# Mutating a minibinder against a Stenotrophomonas HEPN domain-containing protein

Target, the HEPN domain-containing protein: MSITEDDLLAYAKALAANDAEECQLRSSMSRSYYAAFHALLPLVEQLPPSAKCRGREVTHVEVTERLVEWKVDNVCPDLLSFRDVKARAQRAMDTARGKRVIADYRLSNEVTYSDAVGQIHRVEQVIRAARTLVGVVQAGQDAATG

Starting binder: SLFARFSPEAREALRGLHAEIERRLRTEAESFSVETLYALNELADEIAAIMEDDEAAAEYFAGEELDDASLERFFDRYERLV

Co-folded model of the target and the binder:
């Protein structure tokens, strides 16, 4: 891989200058979203396919569907906080996807500087959550050997 | 449904707050710090999630009491930001 989700996010931030043209802001919205999408792939690929998914490829919708169906076990009280982390990432990702659809496909909708700033923030939350949640999946797999 | 838990008056108040946040984000963004823009967008996103009532919102607000009594928390967050 020649670039990472961090590179995509850095580019998105560079595009979202206060004086940016709307095309730059729309590009920022889209690049931010893809940074989040790629950050989630290592986690989501380890989760079972959603009940609605037939393929092995993770589509935009499948990312959210797998998170919805993943029950972070509450056998351990510490896992309750990971449930909150998952819920926040799930909501933020769903919102980011909708905002990206507007930026990419709804040319008559206005996209502003505040939209791009909000998307970057939303995506940063998703990326942090994804990195945390990969550890939870790995811990669950390790426990299965006992 | 999350939104159905609120009275008609509280629903209108939430719609009004969301609209006011969006208006300020669209027209007054330059008067806010980046951190304030983050927080206003987050608040607007939470209110929008309640109004849209999708699966992600249901899980996000699971275990929270969302009704007329909780309305003040949203307005308090807004007031602290502006």

All structures and changes in binding described here were predicted computationally, and none was measured experimentally.

## 1. E59D

E59->D shortened an acidic side chain in binder helix 3. The starting design, the first baseline, had no reliable pose, so its residues had no contacts to assign. The mutant ranked about the same and was not kept. D59 hydrogen-bonded to and packed against target Q90, apparently to little advantage.

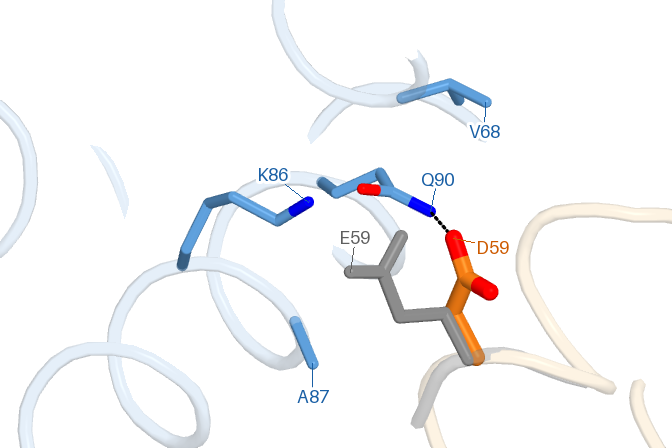
E59->D near target K86, A87 and Q90, with the old side chain gray, the new one orange and target residues blue. The close-ups each come from a single predicted structure, whose polar contacts are dashed; the text goes by what most predictions agree on, which may be fewer bonds.

## 2. R26P/N41E

R26->P/N41->E put a proline in helix 1 and an acid in helix 2 of the still unplaced binder. The pair ranked worse and was dropped. No convincing pose emerged. Proline may have disturbed its helix, but the two effects could not be separated.

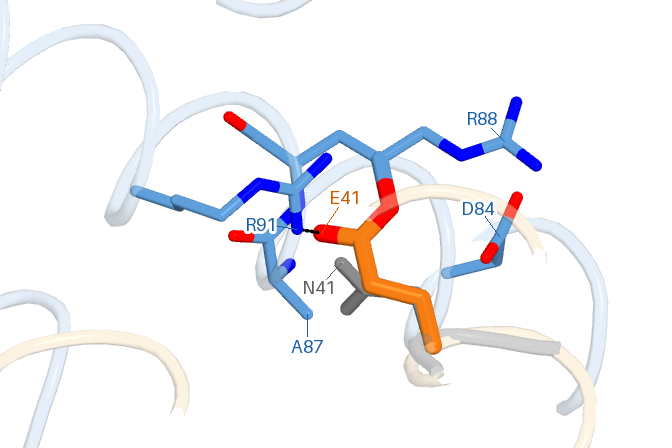
N41->E near target D84, A87, R88 and R91, with the old binder laid onto the new pose.

## 3. A56K

A56->K gave helix 3 a long, positive side chain in place of an alanine with no defined contacts. Predicted binding was essentially unchanged, and the baseline stood. K56 packed on target V68 and formed a salt bridge with D94, but also approached the positive R97, which may have offset the gain.

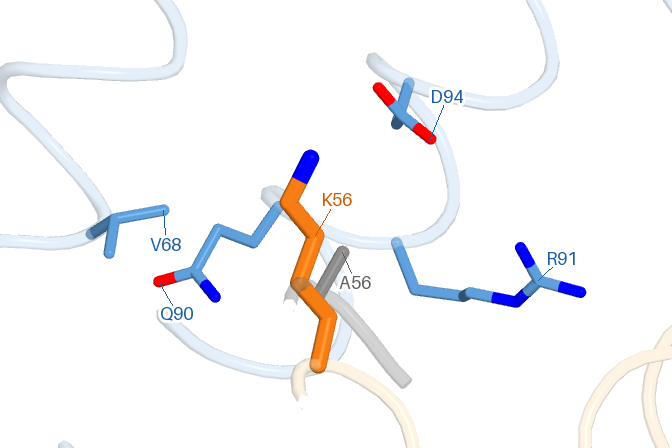
A56->K with target V68, Q90, R91 and D94.

## 4. Y38F/N41R

Y38->F/N41->R removed a hydroxyl and added a positive charge in helix 2, where neither original residue had known partners. This was predicted to impair binding and was discarded. The pose remained uncertain, leaving no contacts to explain the loss.

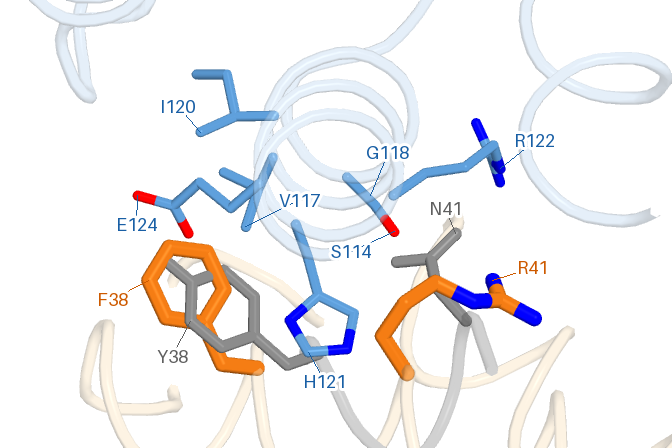
Y38->F/N41->R near target S114, V117, G118, H121 and R122.

## 5. A56T

A56->T replaced the same unplaced helix 3 alanine with a small, branched, polar residue. The mutant ranked better and became the baseline. The binder now had a defined pose, with T56 packed against target Q90 and R91 and hydrogen-bonded to R91. Threonine probably suited this spot because it offered both packing surface and a hydroxyl, without lysine's length or charge.

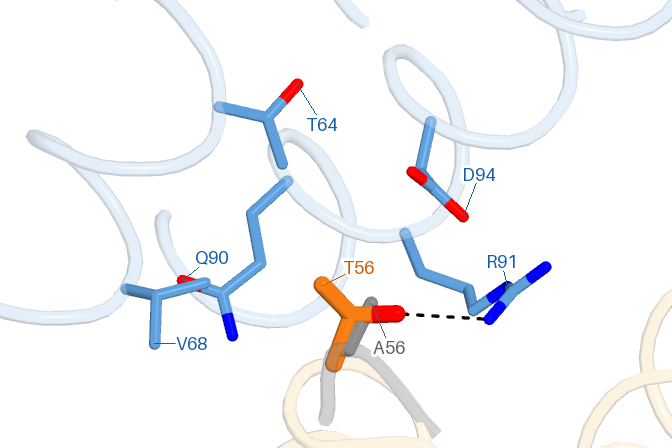
A56->T with target T64, V68, Q90, R91 and D94.

## 6. E30G

E30->G removed a helix 1 side chain that only grazed target N18. It was predicted to improve binding and was carried forward. G30 made no persistent contact with the target, so the interface offered no clear explanation.

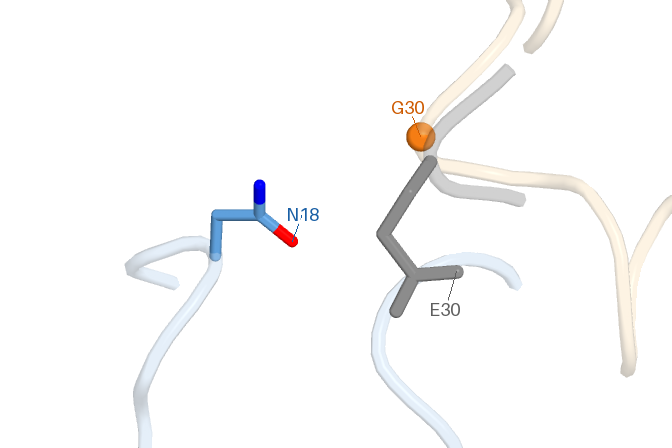
E30->G beside target N18.

## 7. E55V/E59W

E55->V/E59->W made two acidic positions in helix 3 hydrophobic. Binder E55 had packed on target V68, close to the like-charged E65, while binder E59 had formed a salt bridge with target K86 and a hydrogen bond with Q90. The mutant ranked far worse and was rejected. It no longer docked reliably. Lost polar contacts or the bulk of tryptophan could have been responsible, as could the β-branched valine, which helices accommodate less readily.

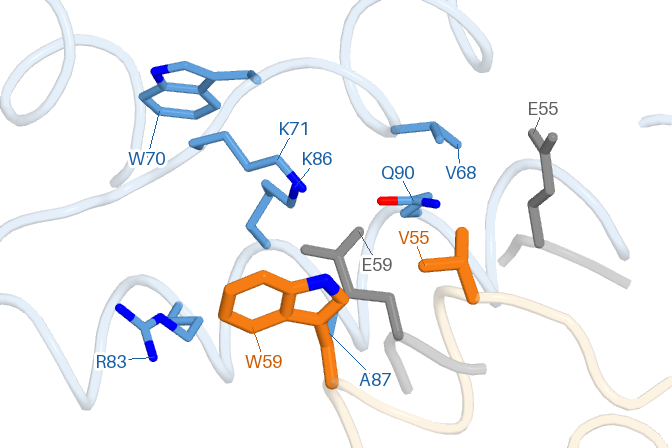
E55->V/E59->W near target V68, W70, K86, A87 and Q90.

## 8. E42Q

E42->Q neutralized a helix 2 residue that brushed target H121 and Q125. The ranking hardly moved, and the baseline kept E42. Q42 was just as loosely engaged, suggesting that charge mattered little for a side chain of this length here.

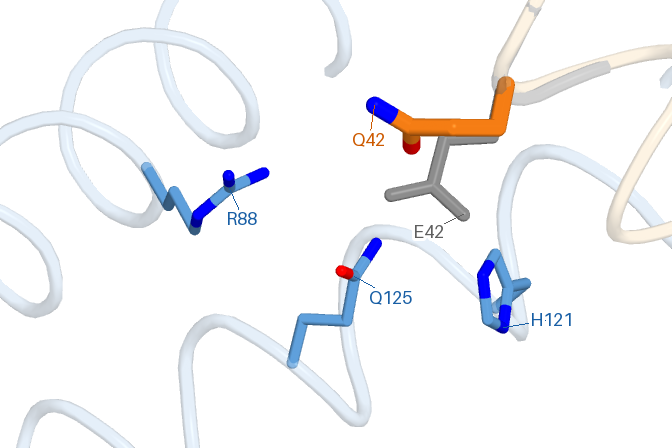
E42->Q with target R88, H121 and Q125.

## 9. L37F

L37->F enlarged a helix 2 leucine that packed against target Y113 and V117. The substitution was predicted to impair binding severely, so leucine stayed. With phenylalanine the pose became uncertain. The site probably accommodated a branched aliphatic side chain more easily than a larger, rigid ring.

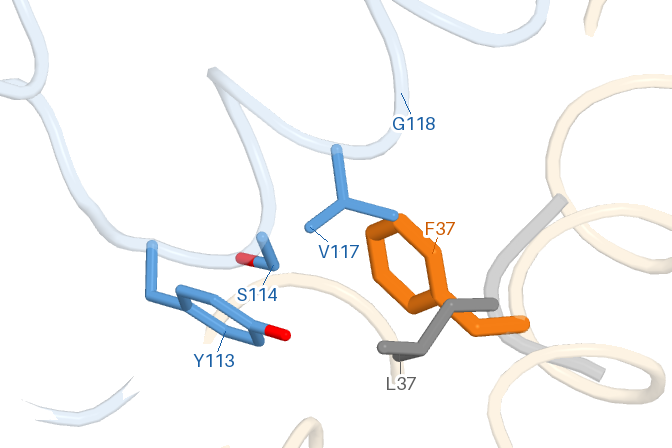
L37->F with target Y113, S114, V117 and G118.

## 10. L37N/T56A

L37->N/T56->A made that leucine polar and restored the original alanine in helix 3. Binder L37 had rested on target Y113 and V117, and binder T56 on target Q90, R91 and D94, with a hydrogen bond to R91. This combination ranked far worse and was set aside. The defined pose disappeared. Mutant 5 suggested that losing threonine was costly, and asparagine would be a poor partner for a nonpolar patch, but their shares were unresolved.

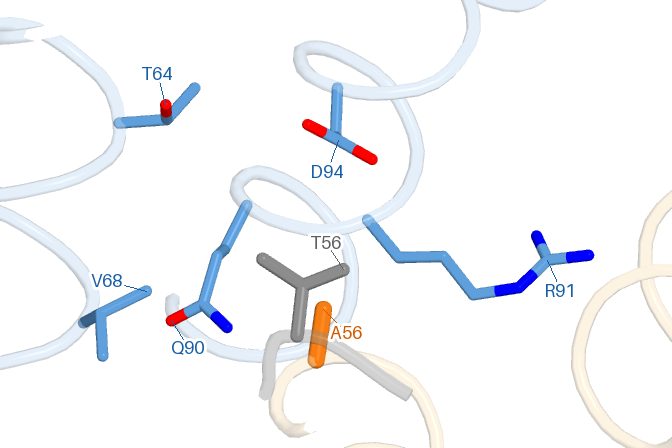
T56->A with target T64, V68, Q90, R91 and D94.

## 11. E42D/E59A

E42->D/E59->A shortened two binder glutamates. E42, in helix 2, had only skimmed target H121 and Q125, whereas E59, in helix 3, had a salt bridge to target K86 and a hydrogen bond to Q90. Together they were predicted to improve binding, and both entered the baseline.

D42 now hydrogen-bonded to target H121, while A59 lay lightly against A87 and Q90. Elsewhere, binder L37 lost its packing on target Y113, and binder N41 its hydrogen bond to the target S114 backbone. The shorter acid may have met H121 with better geometry, although neither mutation was tested alone. The K86 salt bridge was dispensable in this setting, so its loss alone probably did not explain mutant 7.

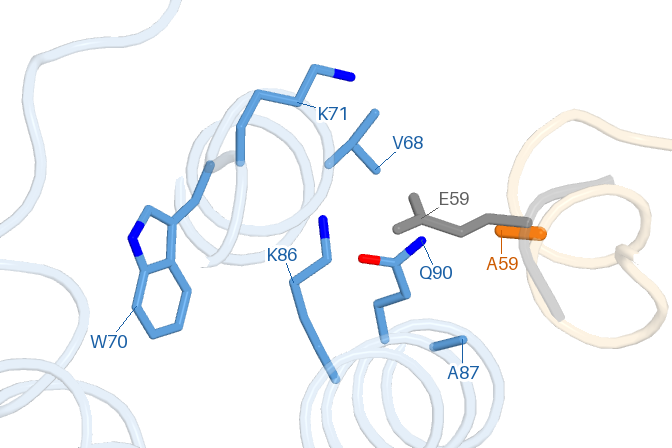
E59->A near target V68, K86, A87 and Q90.

## 12. L25F/E55K

L25->F/E55->K added bulk in helix 1 and reversed a charge in helix 3. Binder L25 had packed on target S114 and hydrogen-bonded to it through its own backbone, and binder E55 had lain against target V68. The mutant ranked much worse, leaving the baseline in place. No dependable pose remained. The ring might have crowded S114, or lysine might have fitted poorly beside V68.

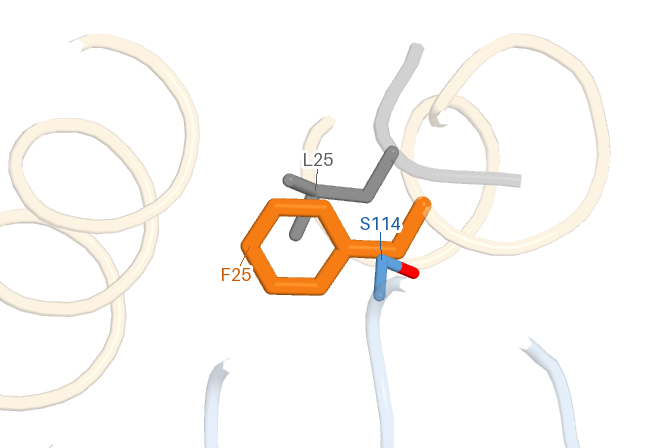
L25->F beside target S114.

## 13. L25R/L37F

L25->R/L37->F replaced two binder leucines, the first in contact with target S114 and the second packed on target V117. A large loss of binding was predicted, and neither was retained. Again the binder could not be placed with confidence. Since L37->F had done this by itself in an earlier baseline, the result said little about arginine at position 25.

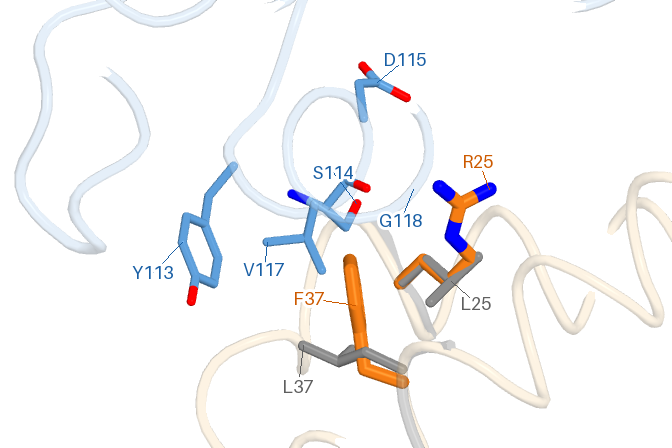
L25->R/L37->F near target Y113, S114, D115 and V117, with the mutant laid onto the earlier design's pose.

## 14. N41H/F75I

N41->H/F75->I changed helices 2 and 4. Binder N41 had packed on target G118 and hydrogen-bonded to R122, while binder F75 had no lasting target contact. The pair ranked better and was adopted.

H41 kept the packing on target G118 and hydrogen-bonded to both the backbone and side chain of S114, instead of R122. Binder L25 stopped packing on S114, and I75 stayed clear of the target. A flat, polar imidazole plausibly suited the space over a glycine, with a serine within reach. An indirect contribution from I75 could not be excluded.

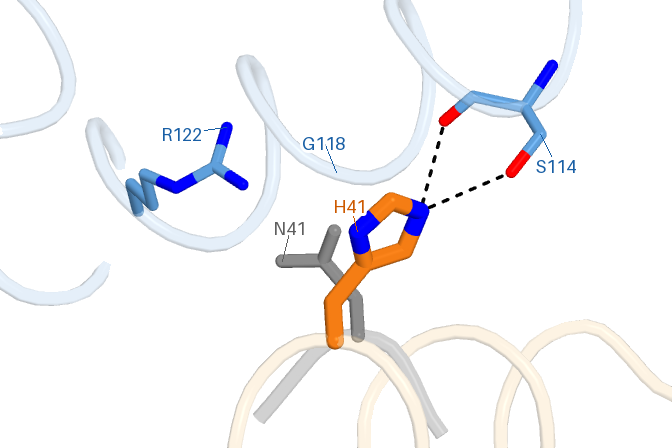
N41->H with target S114, G118 and R122.

## 15. A62G

A62->G removed a methyl group from a binder loop residue with no regular target contact. It was predicted to impair binding sharply and was not kept. G62 just reached target D84, and binder D42 gained a hydrogen bond to target Q125. However, binder E55 left target V68, binder T56 lost its hydrogen bond to target R91, and binder D54 moved away from the like-charged target D94. A more flexible loop may have held the neighboring helix 3 less precisely.

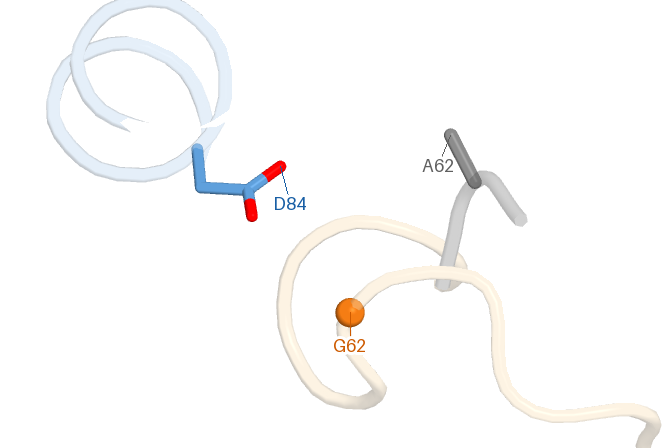
A62->G near target D84, with the old binder laid onto the new pose.

## 16. D42Q/E55P

D42->Q/E55->P altered helices 2 and 3. Binder D42 had hydrogen-bonded to target H121, and binder E55 had packed on target V68 near E65. The mutant ranked far below the baseline and was dropped.

Q42 hydrogen-bonded to target H121 and Q125, but P55 made no stable contact. Binder T56 gave up its packing and hydrogen bond with target R91 and packed on A87, while binder D54 left target D94. Binder A29 and L37 picked up packing on target S114 and Y113, respectively. Either mutation could have driven this rearrangement, and the new contacts apparently did not make up for those lost.

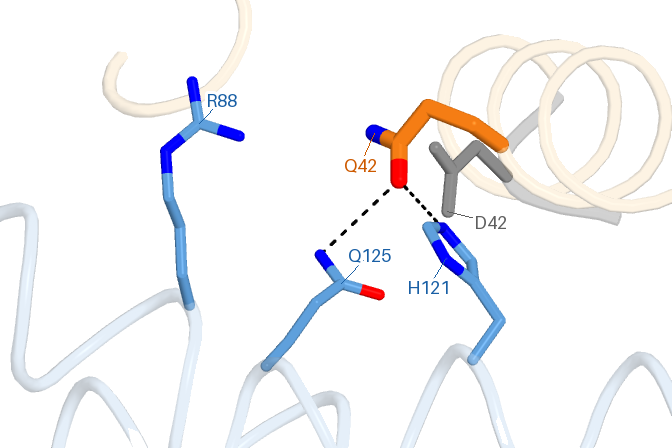
D42->Q with target R88, H121 and Q125.

## 17. F3W/E72Q

F3->W/E72->Q enlarged an aromatic residue in the binder's N-terminal loop and neutralized an acid in helix 4. Neither had consistently touched the target. The mutant was predicted to improve binding and became the baseline. W3 and Q72 also stayed off the interface, so contacts did not explain the gain. An effect on the binder's own fold or charge was possible.

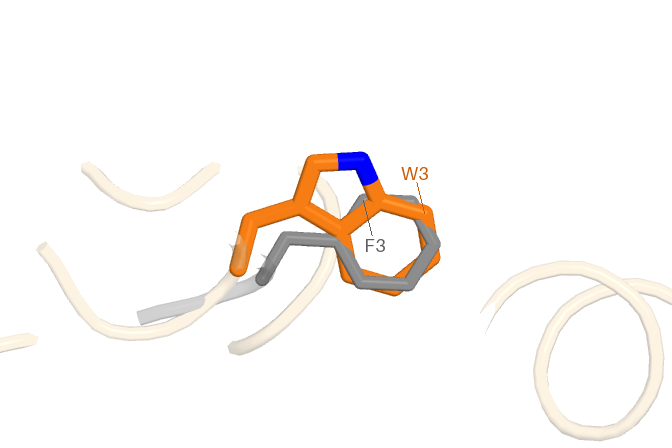
F3->W, with no target residue close enough to be drawn.

## 18. D42Q

D42->Q, this time alone, lengthened and neutralized the helix 2 residue that hydrogen-bonded to target H121. It ranked far worse, and aspartate was retained.

Q42 reached both target H121 and Q125, but the pose shifted. Binder A29 and L37 gained packing on target S114 and Y113, and the binder Y60 backbone hydrogen-bonded to target R88. Binder E55 lost target V68, and binder E52 and D54 drew away from target D94. Since glutamate and glutamine had ranked alike in mutant 8, aspartate's short reach probably mattered more than charge alone. This mutation could also have accounted for much of the loss in mutant 16.

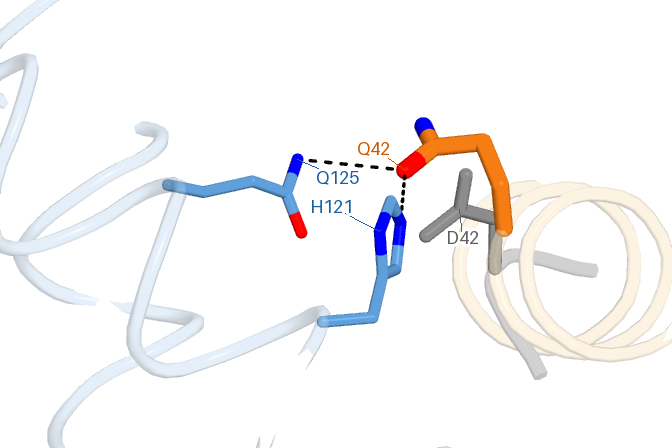
D42->Q with target H121 and Q125.

## What the predictions favor at this target

The best design was mutant 17, which carried F3->W/E30->G/N41->H/E42->D/A56->T/E59->A/E72->Q/F75->I. It ranked far better than the start and had a confidently predicted interface.

Final binder: SLWARFSPEAREALRGLHAEIERRLRTEAGSFSVETLYALHDLADEIAAIMEDDETAAAYFAGEELDDASLQRFIDRYERLV

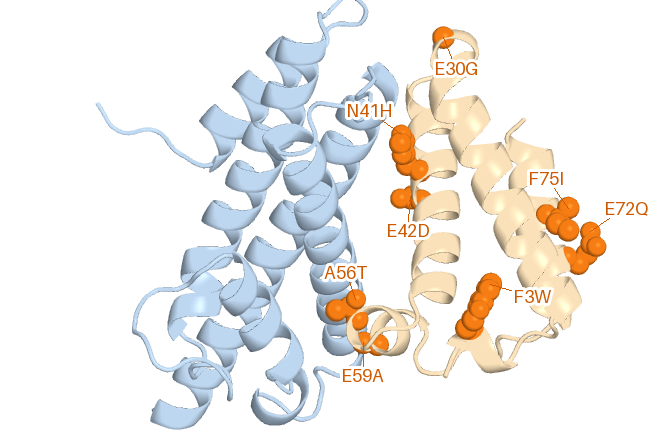
The whole final complex, with the target pale blue, the binder pale orange and side chains that differ from the start as orange spheres.

Along the target helix bearing S114 to R122, the predictions favored leucine at binder position 37 against V117, a flat hydrogen-bonding histidine at 41 against S114 and G118, and a short acid at 42 for H121. Binder Y38 packed on target V117 and H121, D45 formed a salt bridge with target R122, and the L25 backbone hydrogen-bonded to target S114, although none of these three positions was tested alone.

Around target R91, the predictions favored a small hydroxyl-bearing residue at binder position 56, where threonine both packed and hydrogen-bonded. Binder A49 also packed on R91, and binder E52 and D54 formed salt bridges with it despite lying near the acidic target D94. Binder Y60 packed on target R88 and R91 and hydrogen-bonded to R88, and binder E55 rested on target V68. Alanine sufficed at binder position 59.

The predictions argued against phenylalanine at binder position 37, glutamine in place of D42, and glycine at 62. Replacing L25 or E55 also fared badly, though only in paired mutations. Extra hydrogen bonds or relief of like-charge contacts did not guarantee a better rank, and the favored arrangement kept helix 2 on the S114 to R122 stretch while helix 3 stayed against V68 and R91.